The starting design is a 72-residue helical minibinder set against a putative cupredoxin-like copper-binding protein from bacteria. All structures here are computed, and each verdict on binding is a prediction from a modeled interface, not a measurement.

Target sequence: MSRYLMTTAMILSMTAPAFAAGSHSGGHGDEMAVGQPGDAGQVDRVVEVSMRETDDGRMVFEPAELTFEEGETIKLDITNSGELEHEFVLDTNEEIMEHKALMEEFPGMEHDDPNAIRLQPGESGEIVWTFANAGTFEYACLIPGHYQAGMHGPVAVEAGMADEVIVESETPNSTVEN

Starting binder sequence: SREERRAAVEERFEARYPDNKTPHDGAQVMIGVLVRNLSPEEIKELRALAREDPEAAYERLLDAYDRVFRNQ

Structure prediction before any mutation:
Amino acid sequence: MSRYLMTTAMILSMTAPAFAAGSHSGGHGDEMAVGQPGDAGQVDRVVEVSMRETDDGRMVFEPAELTFEEGETIKLDITNSGELEHEFVLDTNEEIMEHKALMEEFPGMEHDDPNAIRLQPGESGEIVWTFANAGTFEYACLIPGHYQAGMHGPVAVEAGMADEVIVESETPNSTVEN
Amino acid sequence: SREERRAAVEERFEARYPDNKTPHDGAQVMIGVLVRNLSPEEIKELRALAREDPEAAYERLLDAYDRVFRNQ
Repeated sequence: MSRYLMTTAMILSMTAPAFAAGSHSGGHGDEMAVGQPGDAGQVDRVVEVSMRETDDGRMVFEPAELTFEEGETIKLDITNSGELEHEFVLDTNEEIMEHKALMEEFPGMEHDDPNAIRLQPGESGEIVWTFANAGTFEYACLIPGHYQAGMHGPVAVEAGMADEVIVESETPNSTVEN
Repeated sequence: SREERRAAVEERFEARYPDNKTPHDGAQVMIGVLVRNLSPEEIKELRALAREDPEAAYERLLDAYDRVFRNQ
């Protein structure tokens, strides 16, 4: 019985808002706070992320933090440069803590989610993601012990940064406007 | 006995950080969680030992783990 796959399938109810008929999966529109799988044909930026163990004994991502704009579609090119298996899981801190506790209880559980990838030493993979919502999120490795060894970092998704035109205040009295 | 104390420490470690399939995996996890409690020179030595003789590294790290987390 794949209860976890069934729970993952219930997450597939990430459809559009309010629905009028039958058993509906799209009534609310709030599927994942961190966003949604992106269209590989519509990538705004490519960001490289590496995973490794350091000479001083930590486990880390590089870069140690990520910053995006609300609505960006990012291709995350992820490489495991370390000696151990690692994973990249993208979510809210709350969901990551819940998932981490689950992994400590059921360590053999498989992950089959679009926001996550697990890589053997030397492997590379990708996640294409649209950061649809401004906020603070996290990326982490949830193999038991790796988070505690330092393998996590913040994601900041910033709102409203592209709105440069303010109709009322952009028309000066007598000079050329910037 | 020493064997009983060692087994108890290992049981505590594995309960907190399960799914260490090899002594090498377990040693690397212990180094990571002990990073603030070991010197840089000691970490370098233990990482090298984990590659060469992972069972020996694991045993040394269990001793350090017990010492650091015994009062946790």

The binder sits mostly on target loops. In the binder's own loop, Y17, P18 and D19 cover a patch around target P107 and P144. Along its second helix, Q28 meets target L84, while I31 and V35 lie over target G57 and R58. From its third helix, I43 touches target D56, and R51 forms a salt bridge with target E83. Mutated positions always belong to the binder.

## Design 1: position 18

The mutation is P to R at position 18, where the proline rests against target E104, P107 and P144. If we introduce it, what we see is much looser predicted binding.

No reliable bound arrangement emerges. A compact, rigid ring probably suits the two target prolines better than a long, charged chain does. The start remains our working design.

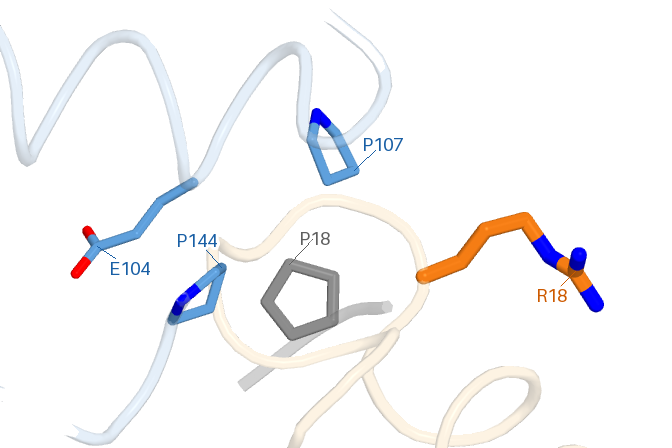
P to R at position 18, overlaid on the earlier pose, with the old side chain gray, the new one orange, and target E104, P107 and P144 blue. Only one of the repeated predictions is pictured each time, with dashes for its possible hydrogen bonds; the discussion ignores those that don't recur across predictions.

## Design 2: positions 29 and 31

We pair V to L at position 29 with I to H at position 31. V29 grazes target M59 and P144 through H146, while I31 lies on target G57. I'd call this pair a heavy loser for predicted binding.

The binder cannot be placed with confidence. Either larger side chain might crowd the helix away from the target, and we keep neither.

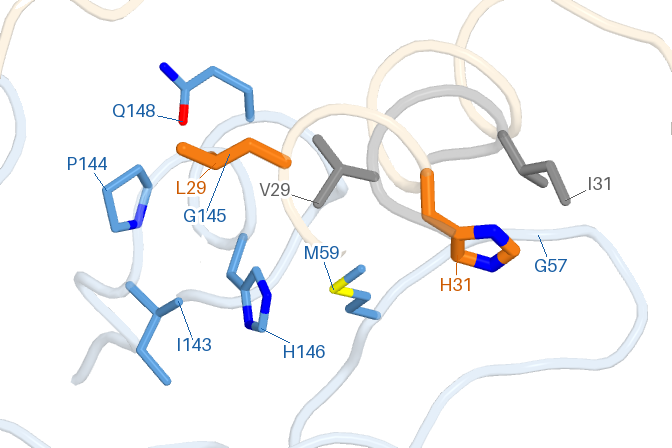
V to L at position 29 and I to H at position 31, overlaid on the earlier pose near target G57, M59 and H146.

## Design 3: positions 31, 32 and 47

Here we make I to A at position 31, G to S at position 32, and R to E at position 47. I31 covers target G57; G32 only brushes target G57, Q148 and A149; R47 skims an acidic patch including target E53, D55 and E83. Assuming the binder acquires all three, the complex is expected to be far less stable.

There is no dependable pose to inspect. Lost packing, crowding and repulsion between acids are all plausible causes, and the working design stays.

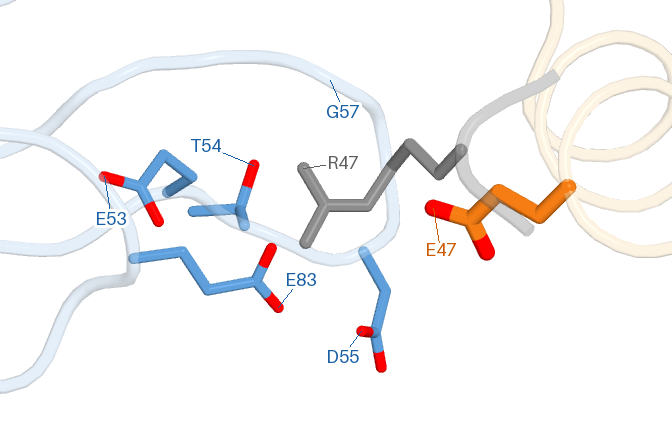
R to E at position 47, overlaid on the earlier pose near target E53, D55 and E83.

## Design 4: position 31

Now I to T at position 31 alone alters the side chain over target G57. Following this mutation, the modeled complex shows severely impaired binding.

Again the binder's placement is uncertain. Glycine leaves its backbone exposed, and isoleucine probably covers it in a way that smaller, polar threonine cannot. We retain I31.

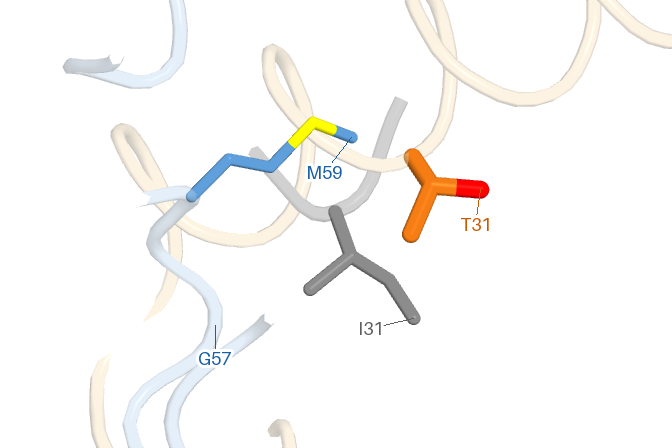
I to T at position 31, overlaid on the earlier pose beside target G57 and M59.

## Design 5: position 36

The mutation is R to D at position 36, whose arginine has no lasting target contact. If we introduce this charge reversal, we see tighter predicted binding.

D36 forms a salt bridge with target R58. The likely benefit is that a negative charge replaces a positive one near a positive target residue. This becomes the working design.

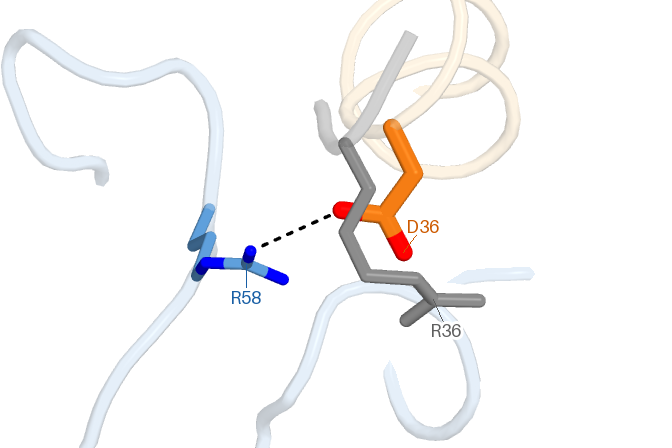
R to D at position 36, with target R58.

## Design 6: position 47

Next is R to K at position 47. In the working design, R47 hydrogen-bonds to the target T54 backbone and lies against target D55, forming a salt bridge with it. I'd call this mutation a winner for predicted binding.

K47 keeps the hydrogen bond and packing but loses the salt bridge, so the contacts do not explain the gain. We carry K47 forward.

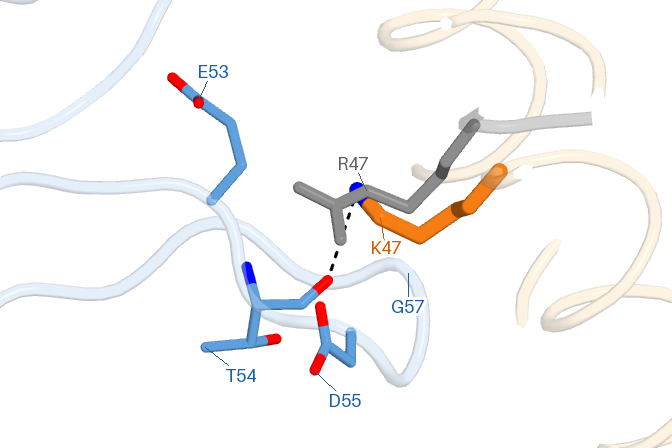
R to K at position 47, with target T54 and D55.

## Design 7: positions 28 and 35

We combine Q to L at position 28 with V to F at position 35. Q28 hydrogen-bonds to target E83 and touches target L84; V35 leans on target R58. Assuming the binder acquires both, the complex is predicted to be much less stable.

No convincing complex results. The phenylalanine ring may be too bulky, though neither mutation is tested alone. We set the pair aside.

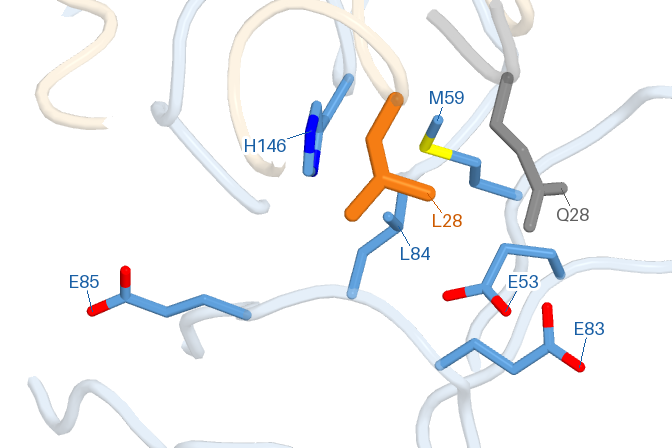
Q to L at position 28, overlaid on the earlier pose near target E83 and L84.

## Design 8: positions 25 and 28

This time D to Q at position 25 accompanies Q to L at position 28. Both old residues touch target L84, and Q28 hydrogen-bonds to target E83. Following these mutations, the modeled complex shows improved binding.

Q25 hydrogen-bonds to the target E83 backbone, L28 rests against that residue, and both join binder V29 around target L84. Removing an acid near a glutamate and adding nonpolar cover to a leucine may each help. Both enter the working design. Since L28 is tolerated here, F35 is the likelier culprit in design 7.

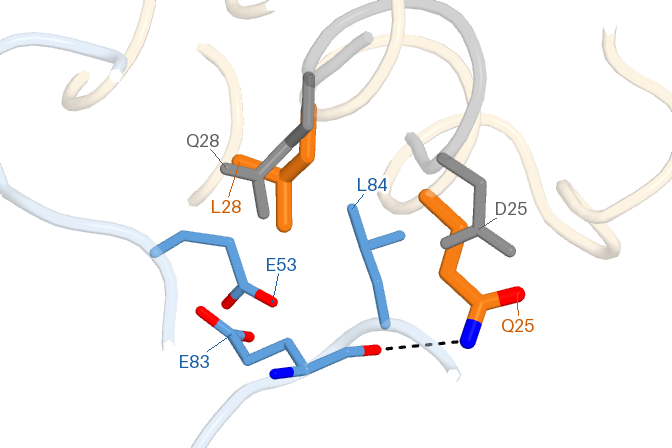
D to Q at position 25 and Q to L at position 28, with target E53, E83 and L84.

## Design 9: positions 20, 47 and 70

We make N to A at position 20, K to R at position 47, and R to G at position 70. Only K47 has persistent partners, target T54 and D55. If we introduce all three, the prediction is tighter binding.

R47 regains its salt bridge with target D55, while A20 and G70 make no lasting contact. Elsewhere, binder D19 pairs with target R118 and binder V33 reaches target G145, though binder V35 leaves target G57. Lysine beats arginine in design 6, so the two loop mutations may contribute indirectly. All three join the working design.

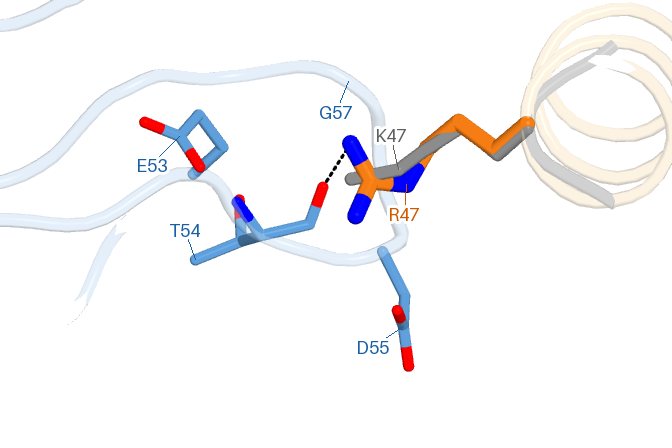
K to R at position 47, with target T54 and D55.

## Design 10: positions 35 and 43

The mutations are V to Y at position 35 and I to Y at position 43, which touch target R58 and D56, respectively. I'd call the pair a major loser for predicted binding.

Y35 spreads across target D56, G57 and R58, but Y43 has no steady partner. Binder D36 loses its salt bridge, and binder H24 its packing against target E83. The rings probably disturb their neighbors' fit, and we keep neither.

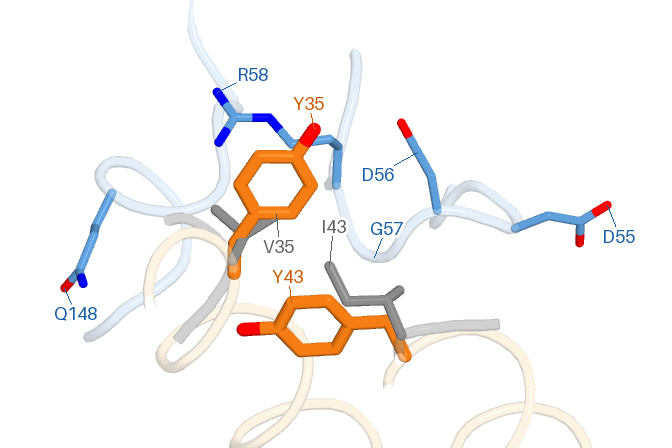
V to Y at position 35 and I to Y at position 43, with target D56, G57 and R58.

## Design 11: positions 25, 36 and 47

We try Q to S at position 25, D to G at position 36, and R to Y at position 47. On the target, Q25 engages E83 and L84, D36 pairs with R58, and R47 holds T54 and D55. Assuming the binder acquires these, the modeled complex will be far less stable.

No trustworthy pose remains, plausibly because both salt-bridging side chains and the glutamine's reach vanish together. The working design stands.

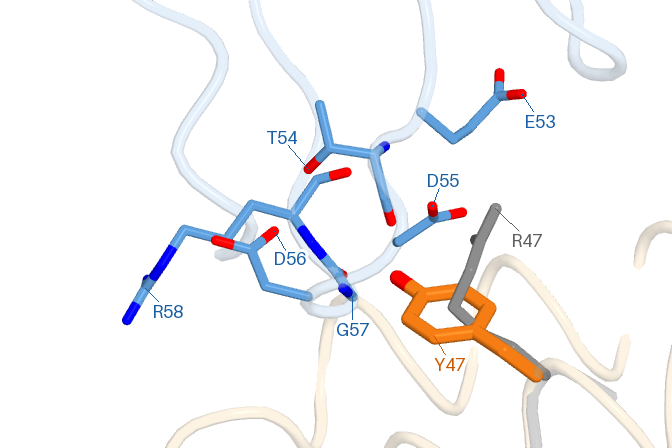
R to Y at position 47, overlaid on the earlier pose near target T54 and D55.

## Design 12: positions 25 and 28

Q to A at position 25 and L to F at position 28 replace two residues contacting target E83 and L84. Following these mutations, the complex shows sharply impaired predicted binding.

A25 loses the backbone hydrogen bond and scarcely reaches target L84. F28 adds contact with target E53, and binder R51 pairs with target E83, but binder V29 and V33 lose their packing. The lost bond or a displaced helix may outweigh the additions, so we discard both.

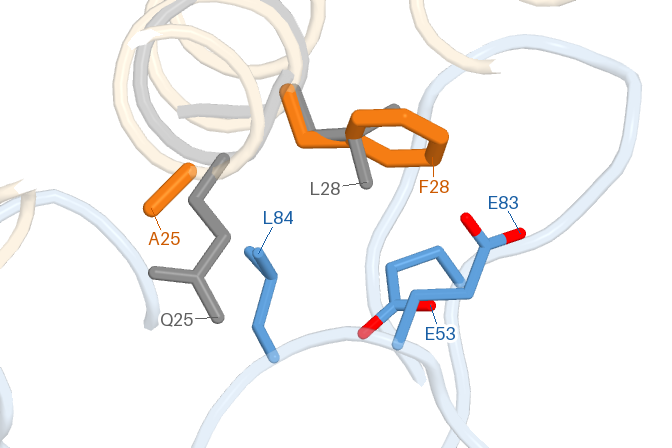
Q to A at position 25 and L to F at position 28, with target E53, E83 and L84.

## Design 13: positions 16, 31 and 47

We make R to E at position 16, I to K at position 31, and R to M at position 47. R16 grazes target P107 and P144, I31 covers target G57, and R47 bonds to target T54 and D55. If we introduce these, we see far looser predicted binding.

The binder shifts, and its G32 gains a backbone hydrogen bond with target G57, which K31 hardly reaches. E16 stays peripheral, and M47 retains only packing against target D55. The losses at 31 and 47 are the likelier causes. Nothing carries forward.

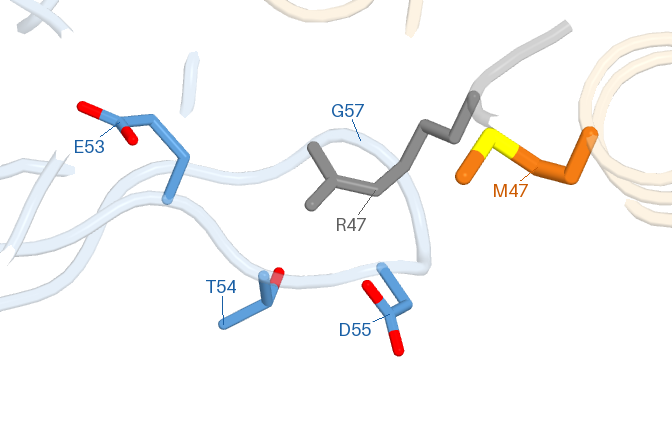
R to M at position 47, with target T54, D55 and G57.

## Design 14: positions 19 and 24

Here come D to E at position 19 and H to N at position 24. D19 pairs with target R118, touches target I143 and sits near the like-charged target E85; H24 hydrogen-bonds to and rests on target E83. I'd call the pair roughly neutral for predicted binding.

E19 keeps both partners and avoids the like charge, while N24 keeps only the hydrogen bond. A small gain and a small loss may cancel. The working design is unchanged.

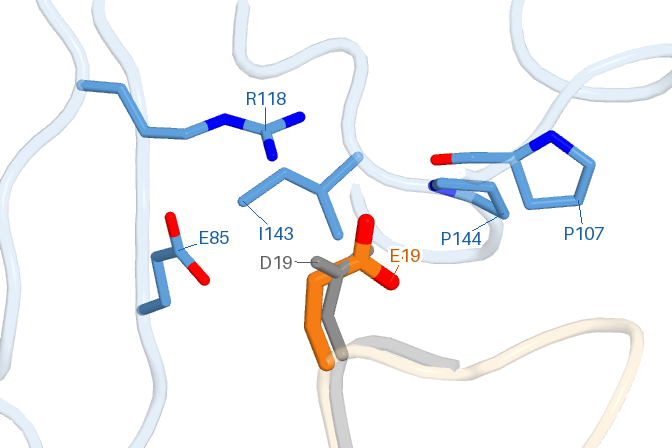
D to E at position 19, with target E85, R118 and I143.

## Design 15: positions 16 and 25

We combine R to K at position 16 with Q to F at position 25. R16 brushes target P107 and P144; Q25 bonds to the target E83 backbone and touches target L84. Assuming the binder acquires both, the complex is expected to be much less stable.

K16 remains marginal, and F25 touches target L84 but cannot supply the hydrogen bond. Binder D19 leaves target E85 and R118 for a hydrogen bond to target H146, and binder H24 loses its packing. Position 25 probably needs more than nonpolar contact. We keep neither mutation.

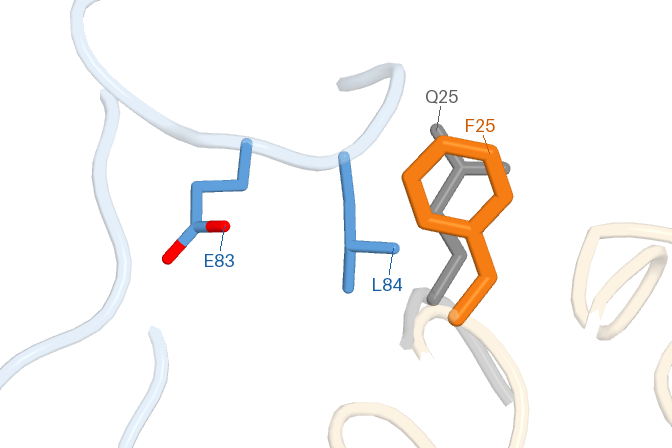
Q to F at position 25, with target E83 and L84.

## Design 16: position 71

N to G at position 71 changes a tail residue with no regular target partner. Following this mutation, the modeled complex shows essentially unchanged binding.

G71 has no partner either, which probably explains the indifference. We leave N71 in place.

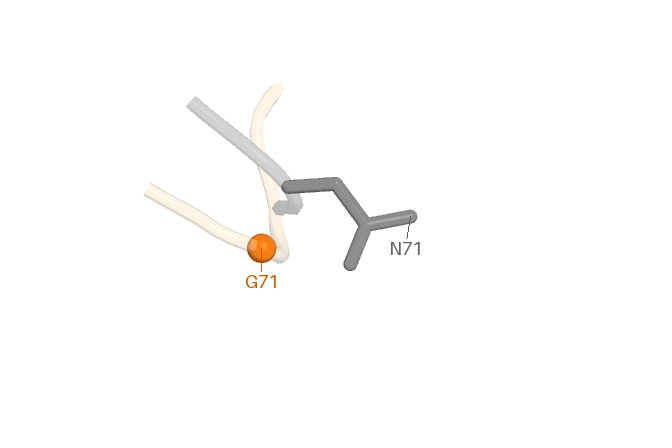
N to G at position 71, with no target residue near enough to draw.

## What the target wants

The best overall is design 9, predicted to bind far better than the start. It differs from the start by carrying A20, Q25, L28, D36 and G70.

Final binder sequence: SREERRAAVEERFEARYPDAKTPHQGALVMIGVLVDNLSPEEIKELRALAREDPEAAYERLLDAYDRVFGNQ

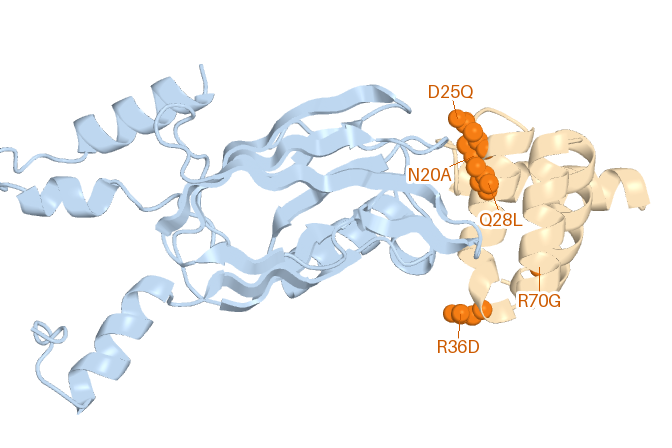
The final complex, with the target pale blue, the binder pale orange, and side chains that differ from the start as orange spheres.

The predictions favor a close-fitting second helix with moderately sized nonpolar side chains: L28 and V29 on target L84, I31 over target G57, V33 at target G145, and V35 against target R58. Beside that helix, they favor P18 against target P107 and retain I43 on target D56. Single mutations support P18 and I31 most directly.

Around this packing, they favor matched polar groups: glutamine at 25 for the target E83 backbone, a hydrogen-bond donor at 24 for the same residue, acids at 36 and 19 for target R58 and R118, and arginine or lysine at 47 for target T54 and D55.

They disfavor arginine at 18 and threonine at 31. With less certainty, because the mutations come in groups, they also warn against other small or polar residues at 31, aromatic rings at 25, 28, 35 and 43, a short side chain at 25, and losing the positive charge at 47.